Side-chain replacements in a minibinder against a DUF5348 domain

This site on a DUF5348 domain-containing protein from Ktedonobacterales sets hydrophobic side chains beside charges of both signs. A binder must cover the nonpolar surface while accommodating acidic and basic neighbours. Every structure and binding outcome here is computed, and none is measured.

Target sequence: MRKRVREGILIRDENKRYCLHELGVPLERALTFTSGYSAEIWLNREWIAGCIEGDGQDYWFFVEGGRRFLLPEHMKARYTELH

Starting binder, 94 residues: NALREKNAERFTSPEDRIAWFYLVSEIEEDAPYLIERFGATEEEMDEFIEFVILNVKPETLKRFKAAIVNEDYDTIDEIYDELFAQFKKSRAAQ

Residues labelled "target" belong to the target, and all others to the binder. Helix 2 of the binder lies across strands bearing target E7, I9, W42, W47 and K76. Helix 1 meets target H74, and helix 4 meets target L23 in a loop. Each mutant is made from and compared with the reference, the best design so far.

Mutant 1. F51Y alters a helix 3 residue with no steady target contact. Its predicted affinity is essentially unaltered. Y51 also stays clear of the target, which probably explains the indifference, although K65 now touches target L23. The starting design remains the reference.

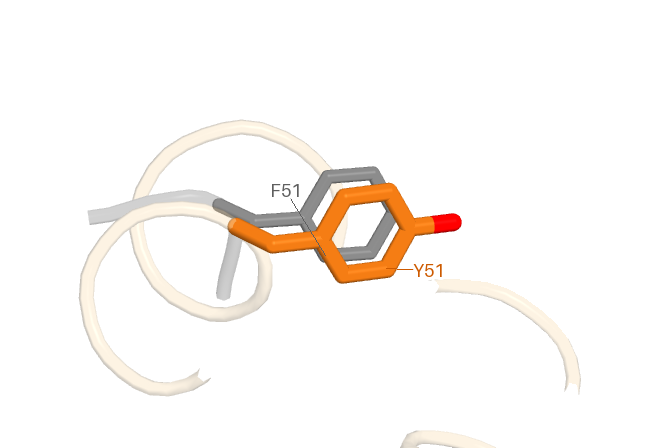
F51Y, with no target residue near enough to draw; close-ups show old side chains in gray, new ones in orange and target residues in blue. Dashes in these pictures mark polar contacts in a single prediction; the text counts only contacts that most of the models share.

Mutant 2. Y22N replaces a helix 2 ring that covers target E7, G8, I9, L23 and K76 and hydrogen-bonds to target E7. This is probably a much worse binder. N22 reaches only target I9 and L23, suggesting that a short polar amide cannot cover this broad patch.

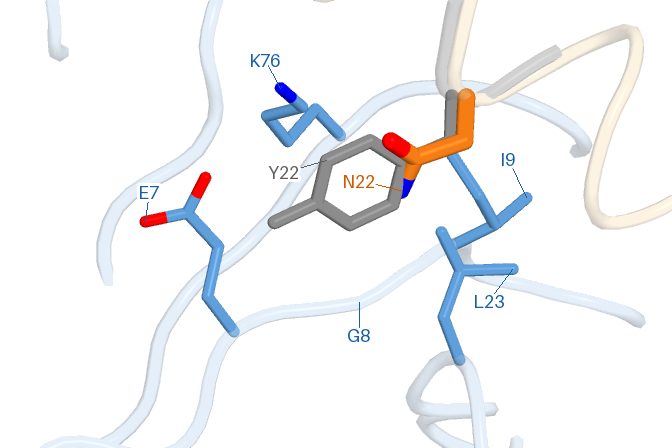
Y22N with target E7, G8, I9, L23 and K76.

Mutant 3. Y22F removes only the hydroxyl, the group that bonds to target E7. It is expected to improve binding. F22 keeps the ring's packing, and K65 gains contact with target L23. The hydrogen bond may not have repaid the cost of stripping water from the hydroxyl. This mutant becomes the reference.

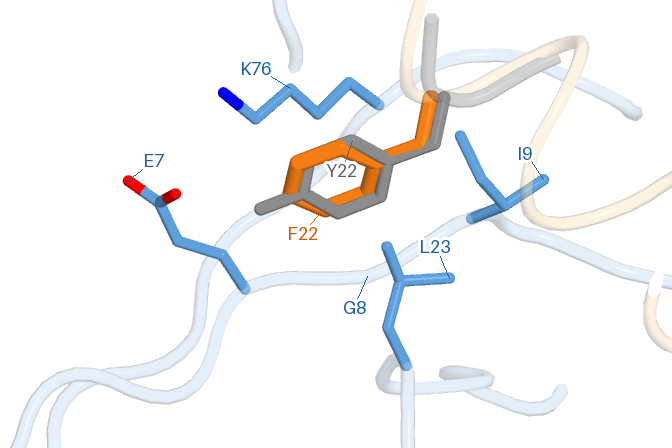
Y22F with target E7, G8, I9, L23 and K76.

Mutant 4. E26P replaces a helix 2 glutamate that forms a salt bridge with target K76 and lies near the like charge of target E7. The mutant is predicted to bind far more weakly than the reference. No reliable pose emerges. Proline lacks a backbone amide hydrogen and plausibly disrupts the main binding helix.

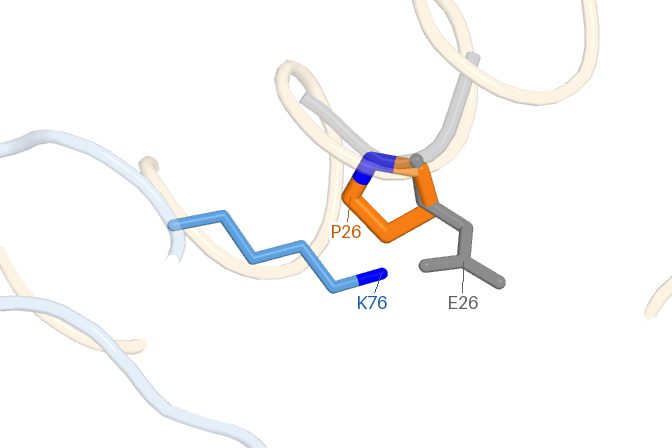
E26P laid onto the reference pose, with target K76.

Mutant 5. A19L enlarges a helix 2 residue that only grazes target L23. Afterwards, the modelled binder holds the target much more loosely. L19 packs against target L23, but P14 loses target L27 and K65 loses target L23. The added bulk may push neighbouring surfaces apart.

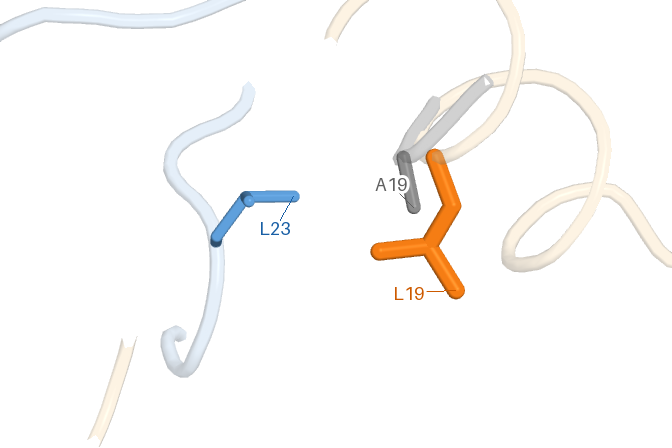
A19L with target L23.

Mutant 6. F21G/F22Y/E29Q/E59S restores the tyrosine at 22 and changes three other residues. F21 rests on target I9 and H74, while E29 packs on target W42 and W47, hydrogen-bonds to the latter and pairs with target K76. E59 has no steady contact. Predicted affinity falls sharply. G21 scarcely reaches the target, Y22 bonds to target E7 but packs less widely, and Q29 trades the salt bridge for a hydrogen bond and loses target W47. E5 leaves target H74 as W20 arrives there. Lost packing is a likely cause, but no single replacement can be blamed.

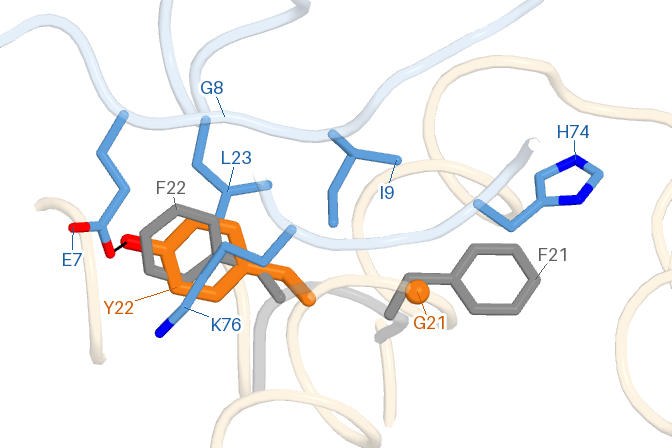
F22Y and F21G with target E7, G8, I9, L23, H74 and K76.

Mutant 7. A19Q/F22Q/E26D/E28K changes the alanine beside target L23, the central ring, a partner of target K76, and E28, which packs on and hydrogen-bonds to target W42. Computed affinity is severely compromised. The complex cannot be modelled with confidence, so contacts offer no explanation, though losing the ring may contribute, as in mutant 2.

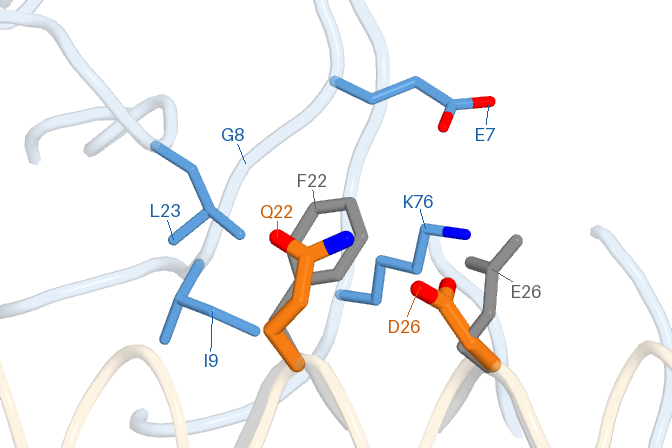
F22Q and E26D laid onto the reference pose, with target E7, G8, I9, L23 and K76.

Mutant 8. E5T/F21N/S25I/E26D alters E5, which packs on and hydrogen-bonds to target H74, the F21 ring beside it, and two residues that meet target K76. The prediction marks this as a far poorer binder. Again there is no dependable pose. Lost aromatic cover or crowding at position 25 could contribute, but neither is isolated.

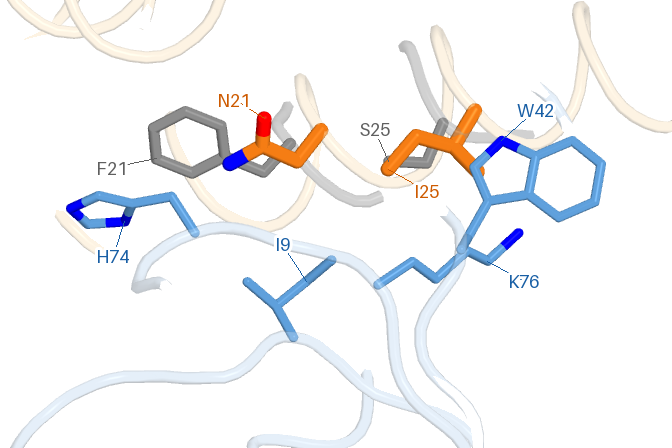
S25I and F21N with target I9, W42, H74 and K76.

Mutant 9. E9R/D16L/I18V/F22W changes two residues without steady contacts, the central ring, and I18, which packs on target I9, I11 and H21. The combination is expected to weaken binding greatly. R9 and L16 stay off the target, and V18 loses target I11. W22 keeps the ring's contacts and adds target E22, while E29 loses its hydrogen bond to target W47. The larger ring may shift the helix, although the other replacements could also be responsible.

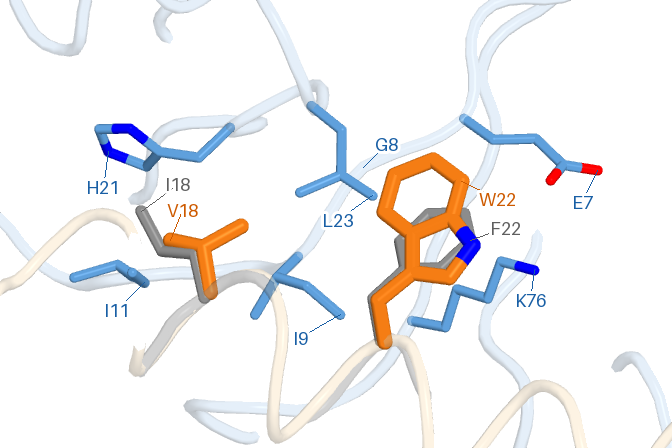
F22W and I18V with target E7, G8, I9, I11, H21, L23 and K76.

Mutant 10. F22L puts an aliphatic side chain in place of the ring spanning target E7, G8, I9, L23 and K76. In the model, this mutant binds much more weakly than the reference. L22 no longer reaches target E7 or G8. Hydrophobicity alone thus seems insufficient, and the flat ring's reach appears to matter.

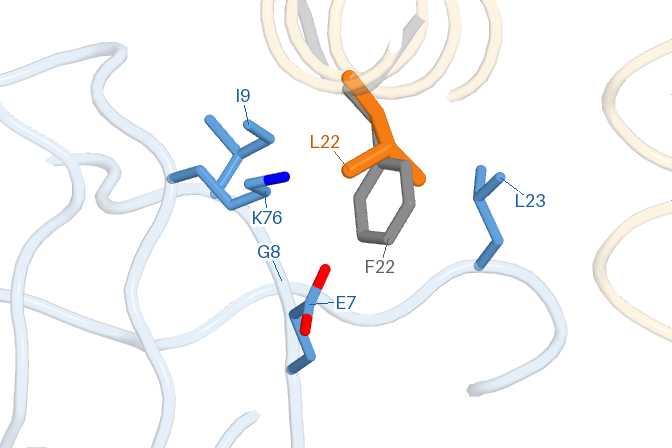
F22L with target E7, G8, I9, L23 and K76.

Mutant 11. E15D/I18T/W20F/E26Q lies wholly in helix 2. E15 touches target L27, I18 covers target I9, I11 and H21, W20 has no steady contact, and E26 sits between target E7 and K76. With these replacements, the binder is predicted to hold on more tightly. T18 hydrogen-bonds to target H21 and packs on target I9, H21 and L23. Q26 hydrogen-bonds to target K76 without placing a negative charge near target E7. D15 brushes target H21 and V25, F20 stays clear, R4 gains target M75 and P14 loses target L27. The new bond at 18 and reduced repulsion at 26 are plausible contributors, but neither is tested alone. All four replacements pass into the new reference.

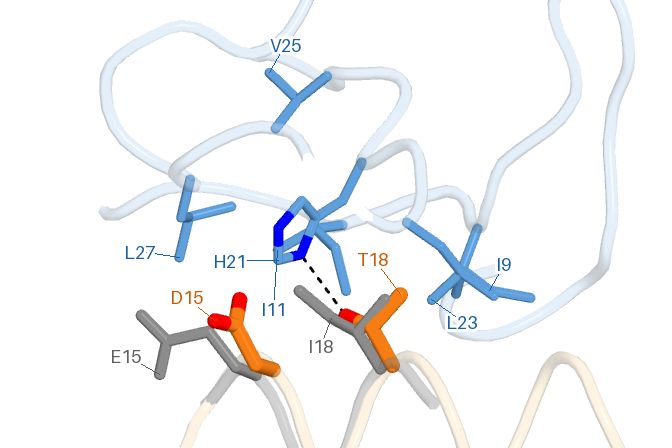
I18T and E15D with target I9, I11, H21, L23, V25 and L27.

Mutant 12. A19V modestly enlarges the alanine at the edge of target L23. Modelled affinity holds about steady. V19 also makes only glancing contact, while T18 loses target L23 and R4 loses its hydrogen bond to the target H74 backbone. The space seems to admit valine but not the longer leucine. The reference keeps alanine.

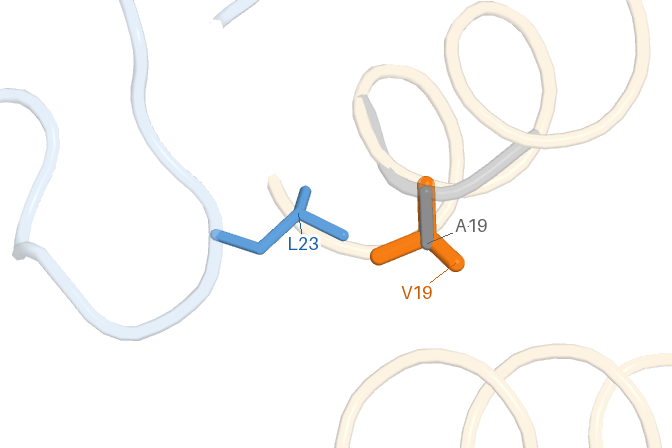
A19V with target L23.

Mutant 13. E29R reverses the charge of the helix 2 residue that lies on target W42 and W47, pairs with target K76 and sits near target E7. Predicted affinity is heavily compromised. R29 forms a salt bridge with target E7 and still packs on both tryptophans, but it faces the positive charges of target K76 and R78. The hydrogen bond to target W47 disappears, and E28 loses target W42. Repulsion and lost bonds probably outweigh the new pairing.

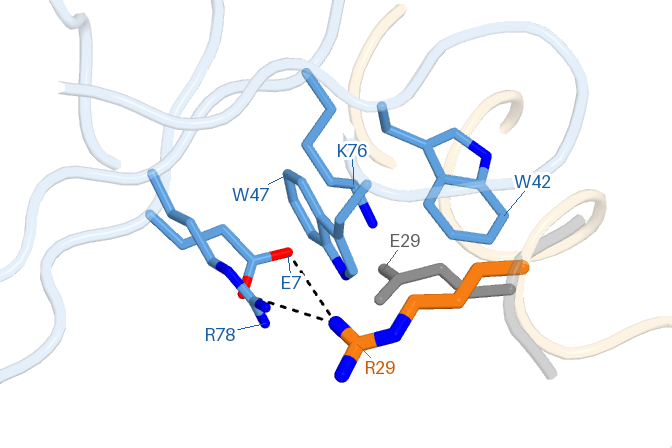
E29R with target E7, W42, W47, K76 and R78.

Mutant 14. F64Y adds a hydroxyl to a helix 4 ring that just reaches target L23. For binding, this is probably a neutral change. Y64 remains equally peripheral, so the hydroxyl presumably has little to gain or disturb. The reference stands.

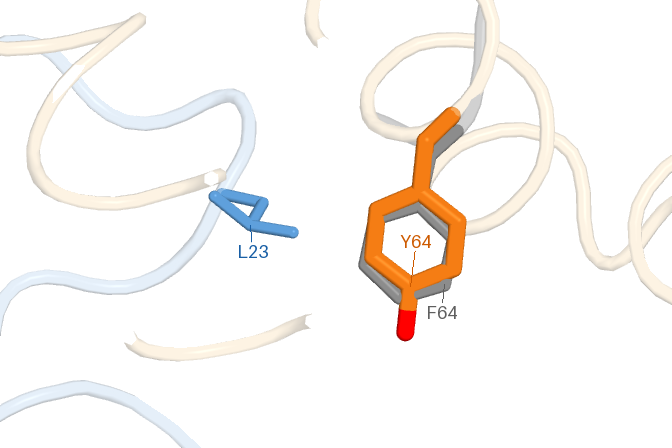
F64Y with target L23.

Mutant 15. I68M replaces a helix 4 residue packed against target L23. It is expected to leave binding about as it is. M68 keeps that contact, though T18 loses target L23 and R4 loses target M75. Either nonpolar side chain appears adequate, and the reference retains isoleucine.

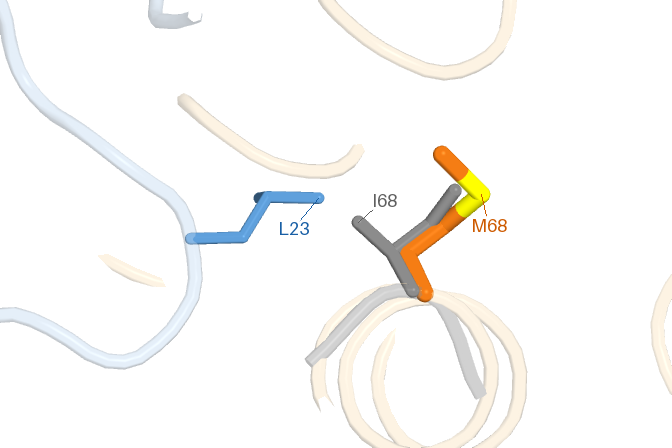
I68M with target L23.

Mutant 16. E5P/F21W/E28L/K65I changes the hydrogen-bond partners of target H74 and W42, the ring on target I9 and H74, and a lysine resting on target L23. The mutant is predicted to bind far more weakly. P5, W21 and I65 keep their packing, but P5 forms no hydrogen bond, and L28 leaves target W42 and merely skims target R45. R4 loses target H74 and M75 as L3 meets the latter. Lost hydrogen bonds or a proline-distorted helix 1 may explain the drop, but the replacements cannot be separated.

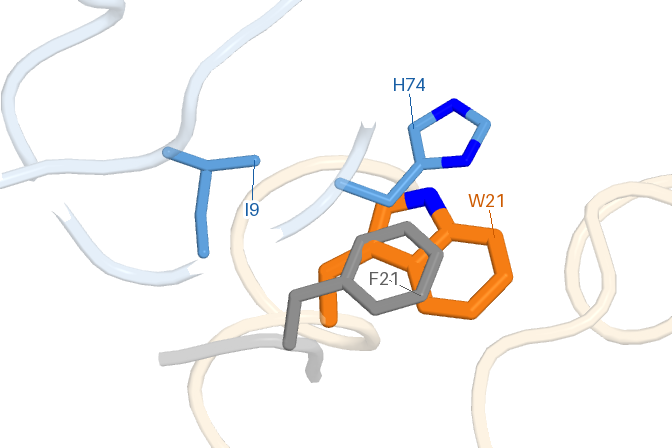
F21W with target I9 and H74.

The best design overall is mutant 11, which carries E15D/I18T/W20F/Y22F/E26Q. It has a confidently modelled interface and is predicted to bind far better than the starting design.

Final binder: NALREKNAERFTSPDDRTAFFFLVSQIEEDAPYLIERFGATEEEMDEFIEFVILNVKPETLKRFKAAIVNEDYDTIDEIYDELFAQFKKSRAAQ

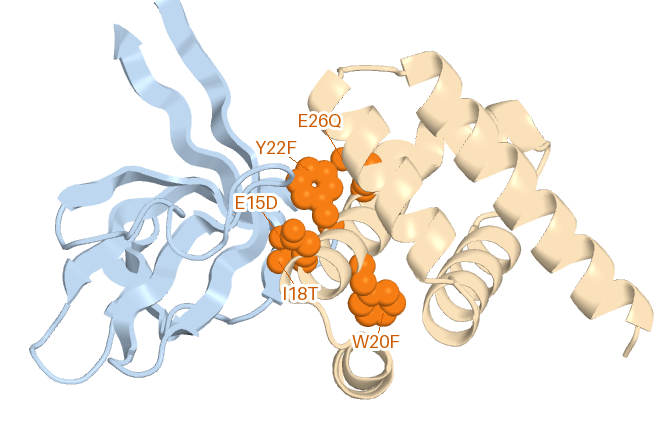
The final complex, with the target in pale blue, the binder in pale orange and side chains that differ from the start as orange spheres.

Against this target, the predictions favor an intact helix 2 with phenylalanine at 22, covering target E7, G8, I9, L23 and K76. They favor glutamate over arginine at 29, beside target K76 and W47, and alanine or valine at 19. Threonine at 18, bonded to target H21, and neutral glutamine at 26, bonded to target K76, are supported only as part of a combined change.

The favored design also keeps F21 on target I9 and H74, a small serine at 25, and hydrogen bonds from R4 and E5 to target H74 and from E28 to target W42. D46 pairs with target R45, while K65, I68 and V69 pack around target L23. These residues are not varied singly, except at 68, where methionine serves about equally well. The predictions argue against leucine or asparagine at 22, leucine at 19, proline at 26 and a positive charge at 29.